# Substitutions in a minibinder against a DUF5753 domain-containing protein

The starting design was an 86-residue minibinder that lay along an exposed strand of its target, a DUF5753 domain-containing protein.

Target sequence: MAALPYRLHIFDGQYEVLASRRYVVVLDLSVPGYASILSQQLQALTRDARAANEPMDAPRLEVCDAATGTKVLDWSGA

Starting binder sequence: MKKIKLEVKEMKGSKGPSSTNYNLIDEDGNVVVMALIGKEMKNVNKIDKKYMEKLLDAYKKDDDKEIDRIIKELRKELIEDDKKNQ

Computed backbone of the complex, before any changes:
């Protein structure tokens, strides 16, 4: 399975934060290593959002297909 | 007025896989756009590098339509390349 491009969106619950940022990641979702990458991104983006005065009570990512925009994964970390 | 620079970092996890981060950083040190390739830098191929250069140029211009076009082309080439190697 090839690594493919996805867009990441950071949320606090149902409210998207840092929406002006455009994150594109190239991931192979068939390889377990993607979880470590997504956890790193969630931590970094949560830290950035808190610096921008977002409380981040329920941080999560949506991973979206870069071509269709369809959500393929919800990620709240481990 | 603000300039944006590219910063490329390889990140090594203590127990997880390494990744290559492409960061667009404005004059104040704020990350404006982050593009992450979930690959170690030694495994970055010609397709990844070609499209990262195009994508960064489009991000500098804040051209959403060009960014979307580049991403669709990248996806297509990655799928086609994977089929050749099966």

Target residues are labelled as such throughout, and all others belong to the binder. The binder's third strand paired with the target through backbone hydrogen bonds, from L36 to target V24 and V26 and from G38 to target V26. The first helix rested on target R22 and V24, while the second ran across target A2, L4 and P5 and formed salt bridges to target R7, R22 and D65.

Every structure and every effect on binding described here was computed, not measured. Each variant was compared with the parent sequence, meaning the best design up to that point.

## 1. L36F and L78Y

The side chain of L36 lay against target V25, I37 and Q41, while L78 in the second helix grazed the target's N-terminal segment. Predicted affinity following L36F and L78Y turned out lower. No reliable pose emerged, so crowding by the larger rings was only a possible cause.

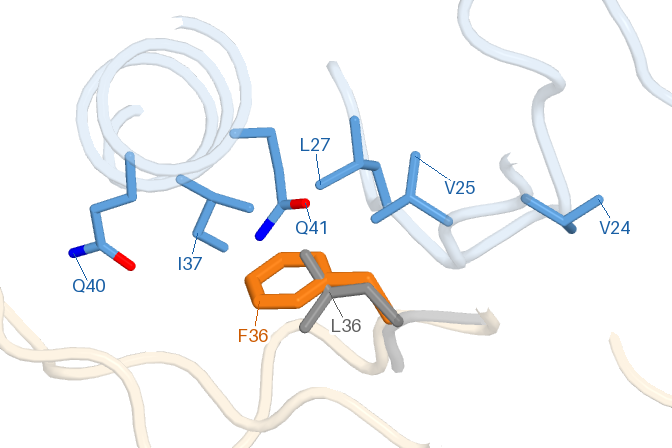
L36F is shown with target V25, I37 and Q41, with the old side chain gray, the new one orange and target residues blue. The close-ups each come from a single predicted structure, whose polar contacts are dashed; the text goes by what most predictions agree on, which may be fewer bonds.

## 2. G16S and L55P

G16 in the second strand brushed target S36, and L55 in the first helix contacted target V24. For G16S with L55P, the computed call was much worse. The binder could not be placed with confidence. Proline lacks a backbone amide hydrogen and may have disrupted the helix.

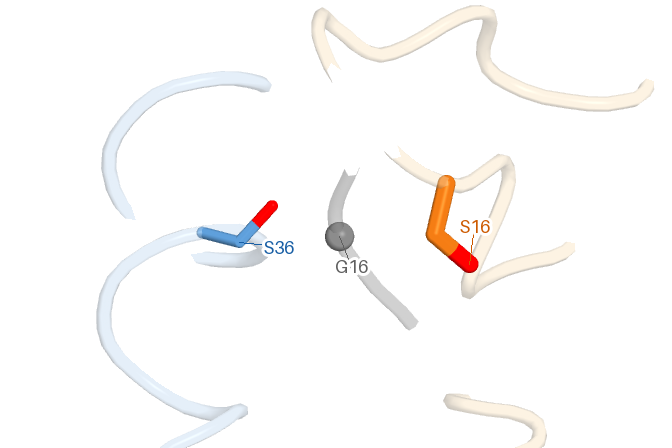
G16S is shown beside target S36.

## 3. D62N and L78I

The binder was changed by D62N, at a loop residue salt-bridged to target R22, and by L78I, at the fringe of the interface. What followed was a predicted impairment of binding. The pose was uncertain, but neutralizing the aspartate plausibly weakened its attraction to the arginine.

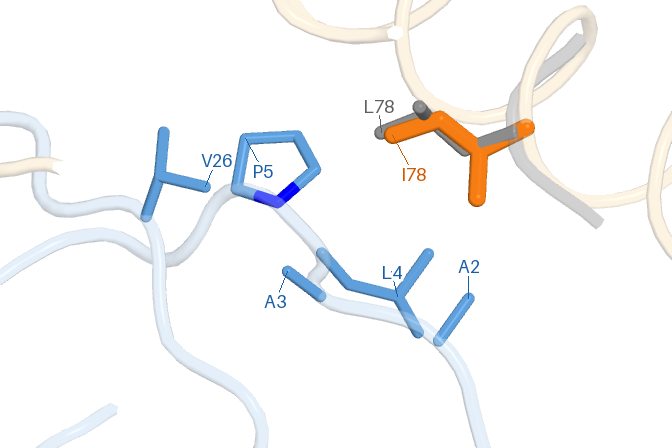
L78I is shown with target A2, A3, L4, P5 and V26.

## 4. M34K and L78Y

M34 in the third strand rested on target Y23 and Q41, whereas L78 made only glancing contact. Modelled affinity after M34K and L78Y was far lower, and no dependable pose was found. Since variant 1 also carried L78Y and lost less, a charge on the pairing strand was probably costly.

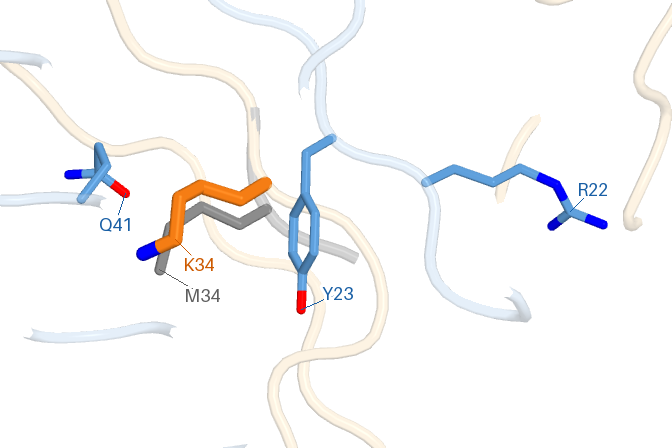
M34K is shown with target R22, Y23 and Q41.

## 5. D62W and D68Y

D62 formed a salt bridge with target R22, as did D68 in the second helix with target R7. The prediction for D62W with D68Y was much worse binding. The model settled on no clear pose, perhaps because neutral rings could not complement these arginines as carboxylates had.

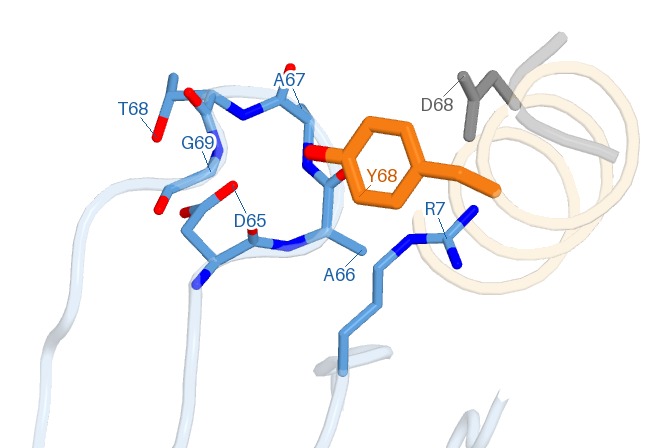
D68Y, laid onto the parent's pose, is shown with target R7 and D65 to G69.

## 6. M34Y and L78S

M34Y replaced the methionine lying on target Y23 and Q41, and L78S replaced the leucine near the target's N-terminus. The expected result was weaker binding. Without a trustworthy pose, the effects of a rigid ring on the strand and a small polar residue in the helix remained unclear.

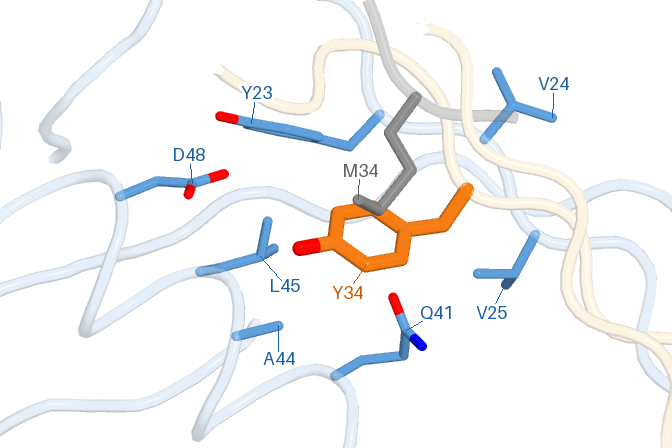
M34Y is shown with target Y23, V25, Q41 and L45.

## 7. A35V and I79L

A35 in the third strand just reached target V24, and I79 in the second helix leaned on target L4. Predicted affinity following A35V and I79L turned out about the same. Both contacts persisted, as suited such conservative substitutions, and the starting design remained the parent sequence.

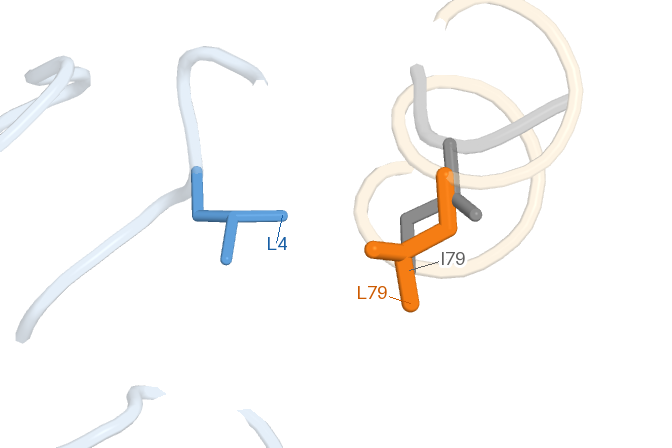
I79L is shown beside target L4.

## 8. P17Y and D48V

P17 in the second strand touched target G33, while D48 in the first helix had no lasting target contact. For P17Y with D48V, the computed call was much better, and this variant became the parent sequence.

Neither new residue held a steady contact, but the binder shifted. V32 now made a backbone hydrogen bond with target V24, M34 did so with target V26, and V33 settled against target V24. M34 left target Y23, L36 left target V25, and Y59 no longer lay against target R22. Removing a proline from a strand, or a charge from the helix, may have favored this new strand register indirectly.

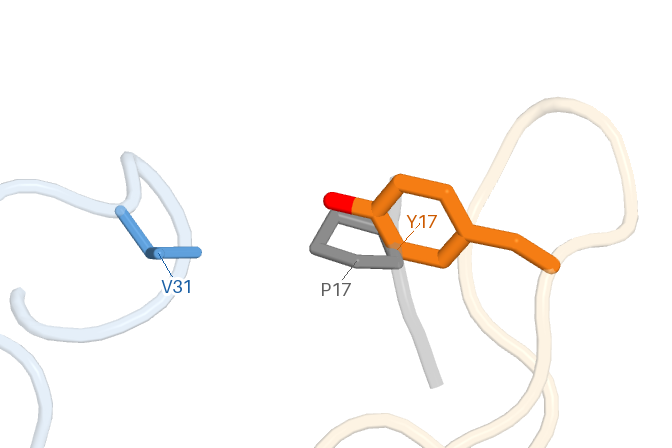
P17Y is shown with target V31, with the old binder laid onto the new pose.

## 9. V32Y and L36M

V32 paired with the backbone of target V24, and L36 paired with target V26 while touching target I37. The binder was changed by V32Y and L36M. What followed was a predicted enhancement, and both substitutions were carried forward.

The backbone bonds survived. Y32 added contact with target Y23, M36 reached target L27 and G33 as well as I37, and the backbone of V31 gained a hydrogen bond to target Q41. The ring and the flexible methionine probably covered more nonpolar surface.

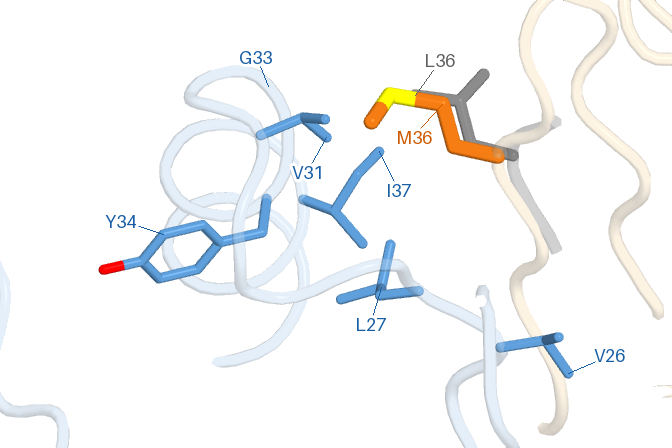
L36M is shown with target V26, L27, G33 and I37.

## 10. D28T and Y32W

D28 lay in a loop without a stable target partner, and Y32 sat on target Y23. Modelled affinity after D28T and Y32W was higher, making this the parent sequence. T28 remained free of the target, while W32 kept its backbone pairing and spanned target R21 and Y23. The broader ring was a plausible cause, although it was not tested alone.

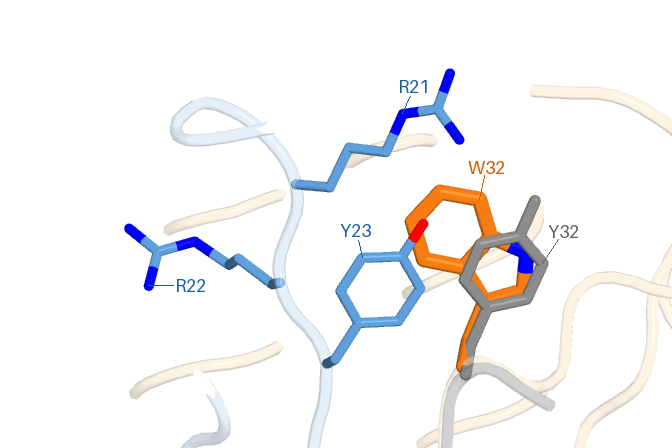
Y32W is shown with target R21, R22 and Y23.

## 11. V31E and M36L

The backbone of loop residue V31 bonded to target Q41, and M36 nestled among target L27, G33 and I37. The prediction for V31E with M36L was much worse binding. E31 only skimmed target Y23, and L36 target V26. The strand slipped, with V33 and A35 taking over backbone bonds from W32 and M34, which suggested that one or both replaced residues had helped hold the register.

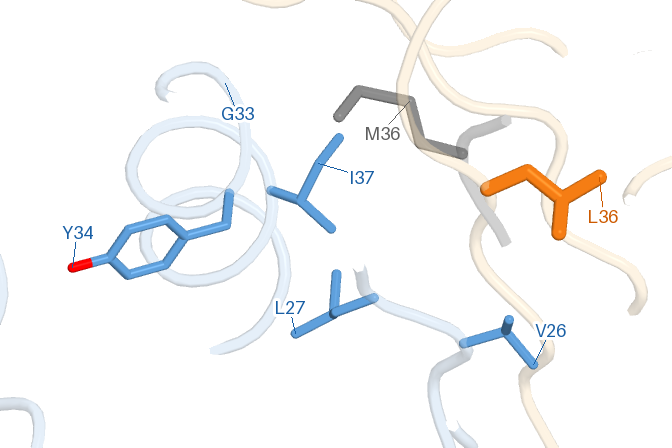
M36L is shown with target V26, L27, G33 and I37.

## 12. N30F and D82P

N30F altered a loop residue lightly touching target R21 and D48, and D82P altered a second-helix residue resting on target A2. The expected result was impaired binding. F30 lay against target D48, but P82 lost its contact and L74 left target P5. Proline may have distorted the end of the helix.

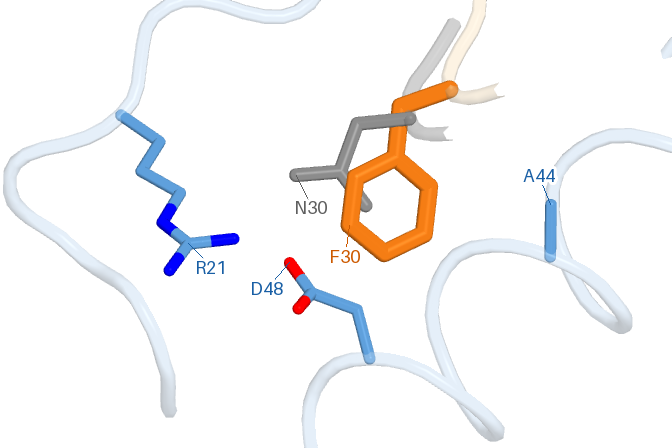
N30F is shown with target R21, A44 and D48.

## 13. N21F and R75L

N21 in the second strand grazed target I37. R75 in the second helix lay across target P5 and A67 and formed a salt bridge with target D65. Predicted affinity following N21F and R75L turned out far lower.

F21 met target I37, L75 kept the nonpolar contacts, and D68 gained a bridge to target R7. However, the bridge to target D65 disappeared, along with contacts made by V31, I71 and I79. Losing that charge pair may have loosened the helix.

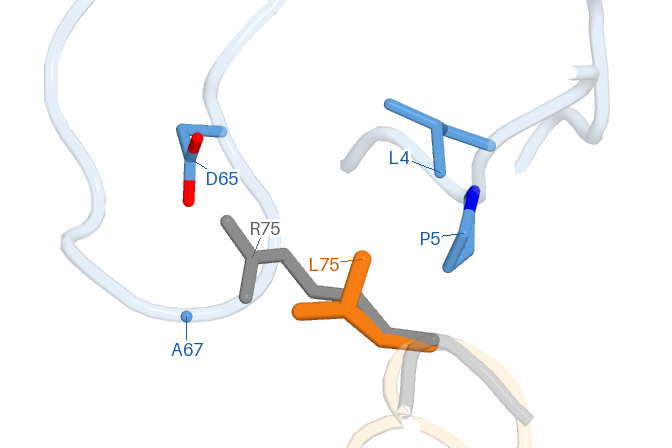
R75L is shown with target L4, P5, D65 and A67.

## 14. W32P and L78F

W32 covered target R21 and Y23, and L78 now rested on target L4. For W32P with L78F, the computed call was much worse. P32 retained a backbone bond to target V24 but lost the side-chain contacts. F78 spread over target A3, L4, P5 and V26, while L74 left target P5. The wider contact apparently could not offset exchanging an aromatic strand residue for proline.

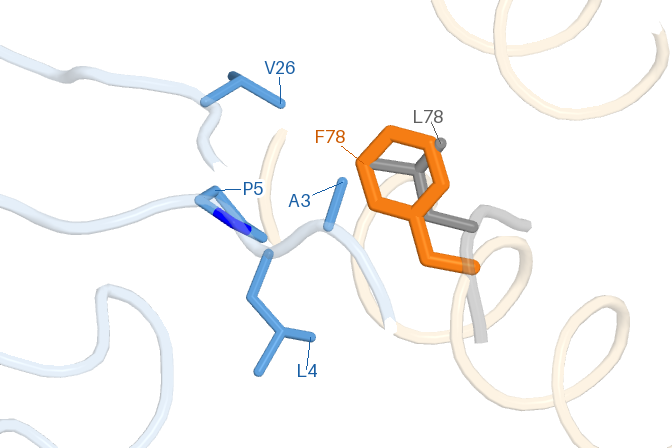
L78F is shown with target A3, L4, P5 and V26.

## 15. I37Q and R75K

The binder was changed by I37Q, at a third-strand residue close to target A3 and V26, and by R75K, at the partner of target D65. What followed was a large predicted impairment.

Q37 had no steady contact, and K75 kept the salt bridge but lost target A67. The pose shifted, giving V48 and I71 new contacts while V31, A35 and M36 lost some. The hydrophobic isoleucine, the arginine's reach or both seemed to matter.

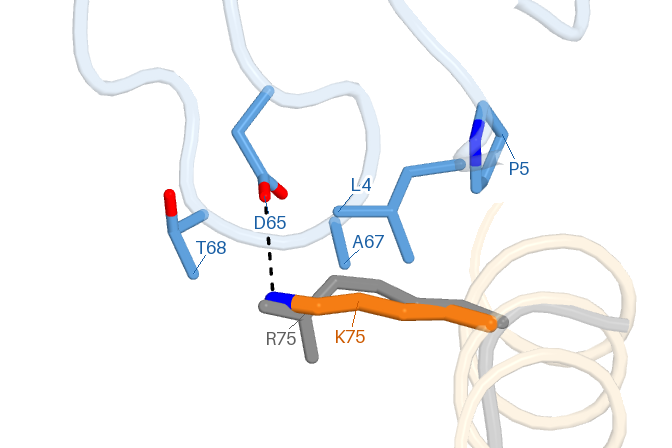
R75K is shown with target P5, D65 and A67.

## 16. A35M and M36L

A35 sat against target V26, and M36 bonded to that residue's backbone while contacting target L27, G33 and I37. Modelled affinity after A35M and M36L was far lower. M35 still touched target V26, but L36 kept only target I37, and both V31 and M34 lost target Q41. Branched leucine probably could not follow methionine's longer path.

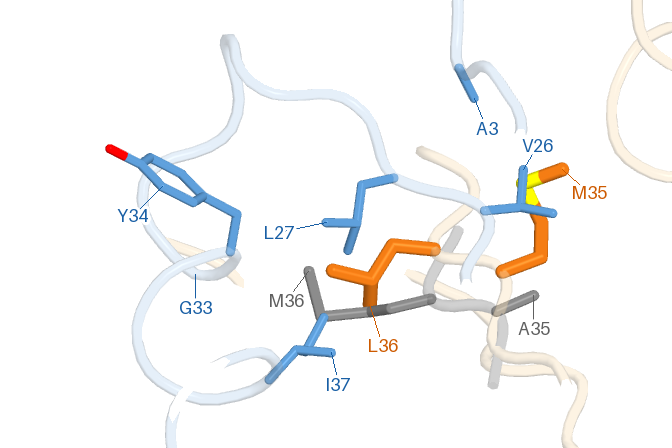
A35M and M36L are shown with target V26, L27, G33 and I37.

## 17. N30G and M36L

N30 made slight contact with target R21 and D48, while M36 lay between the target's strand and helix. The prediction for N30G with M36L was much worse binding. The pose moved, G30 only brushed target R21, L36 retained only target I37, and V31 lost its bond to target Q41. M36L had now accompanied large losses with different partners, making it the likely common cause.

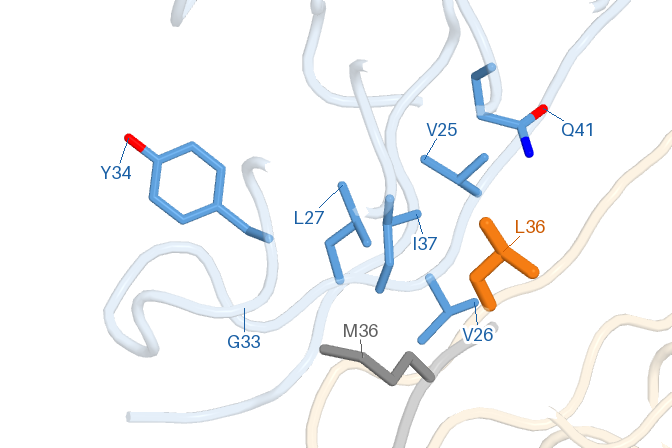
M36L is shown with target L27, G33, I37 and Q41.

## 18. V31I and W32F

V31I replaced the valine bonded to target Q41, and W32F replaced the ring covering target R21 and Y23. The expected result was essentially no net effect, so the parent sequence was retained.

I31 preserved the hydrogen bond, which used only its backbone, and F32 kept target Y23 and V24. M34 lost target Q41 and D64 lost target R22, while D68 gained a bridge to target R7. A smaller aromatic ring appeared adequate in this combination.

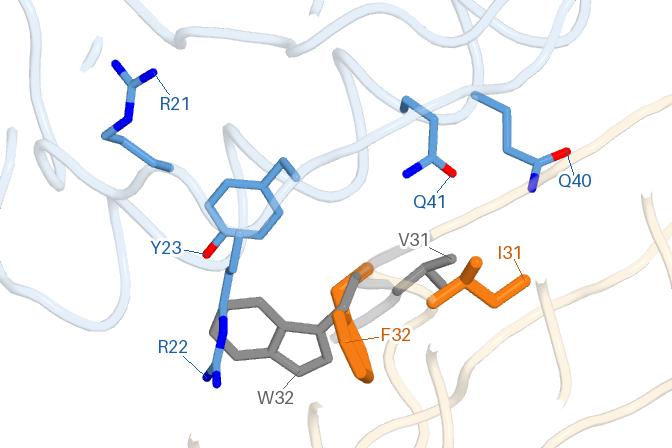
V31I and W32F are shown with target R21, Y23 and Q41.

## 19. V33A and V48R

V33 in the third strand pressed on target V24, and V48 in the first helix just reached target V26. Predicted affinity following V33A and V48R turned out far lower. A33 scarcely met target V24, and R48 had no stable partner. V31 lost target Q41 and W32 lost target Y23, although D68 bridged to target R7. Reduced nonpolar bulk on the strand, or renewed charge at position 48, may have unsettled the interface.

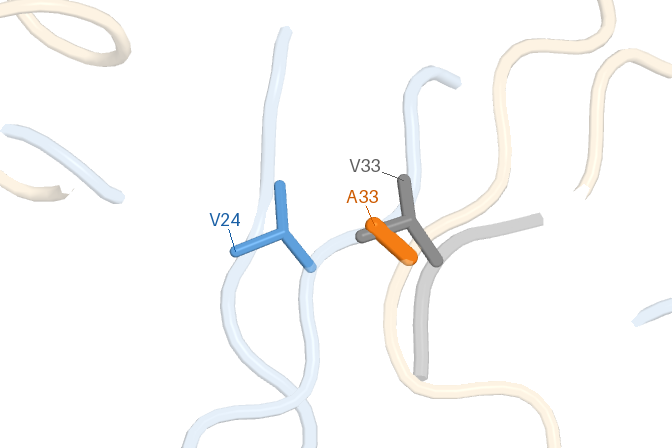
V33A is shown beside target V24.

## What the target favors in a binder

The best design was variant 10, which carried P17Y, D28T, V32W, L36M and D48V relative to the start. It was predicted to bind far better than the starting design, with a confidently modelled interface.

Final binder sequence: MKKIKLEVKEMKGSKGYSSTNYNLIDETGNVWVMAMIGKEMKNVNKIVKKYMEKLLDAYKKDDDKEIDRIIKELRKELIEDDKKNQ

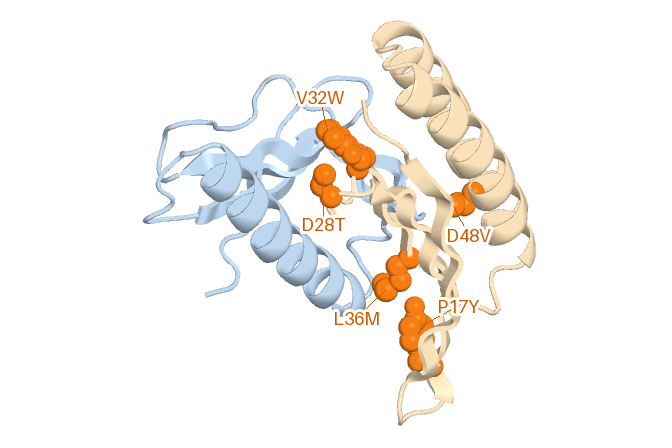
The final complex is shown with the target pale blue, the binder pale orange and the side chains that differ from the start as orange spheres.

The predictions favored a binder strand whose positions 32, 34 and 36 paired with the backbone of target V24 and V26. Its preferred side chains were an aromatic ring at 32 against target Y23, valine at 33 against target V24, methionine at 34 against target I37 and Q41, and methionine at 36 reaching target L27, G33 and I37. The backbone of V31 bonded to target Q41. Y17 and V48 arrived together with this register, despite having little direct contact.

Beside the strand, the favored helix placed nonpolar I71, L74, L78 and I79 over target L4 and P5, acidic D64 and D68 by target R22, and R75 by target D65. Because substitutions came in pairs, individual preferences remained inferences. With that caution, the predictions argued against proline in the helices or pairing strand, polar or charged replacements along that strand, removal of salt-bridging residues, and a return to leucine at position 36.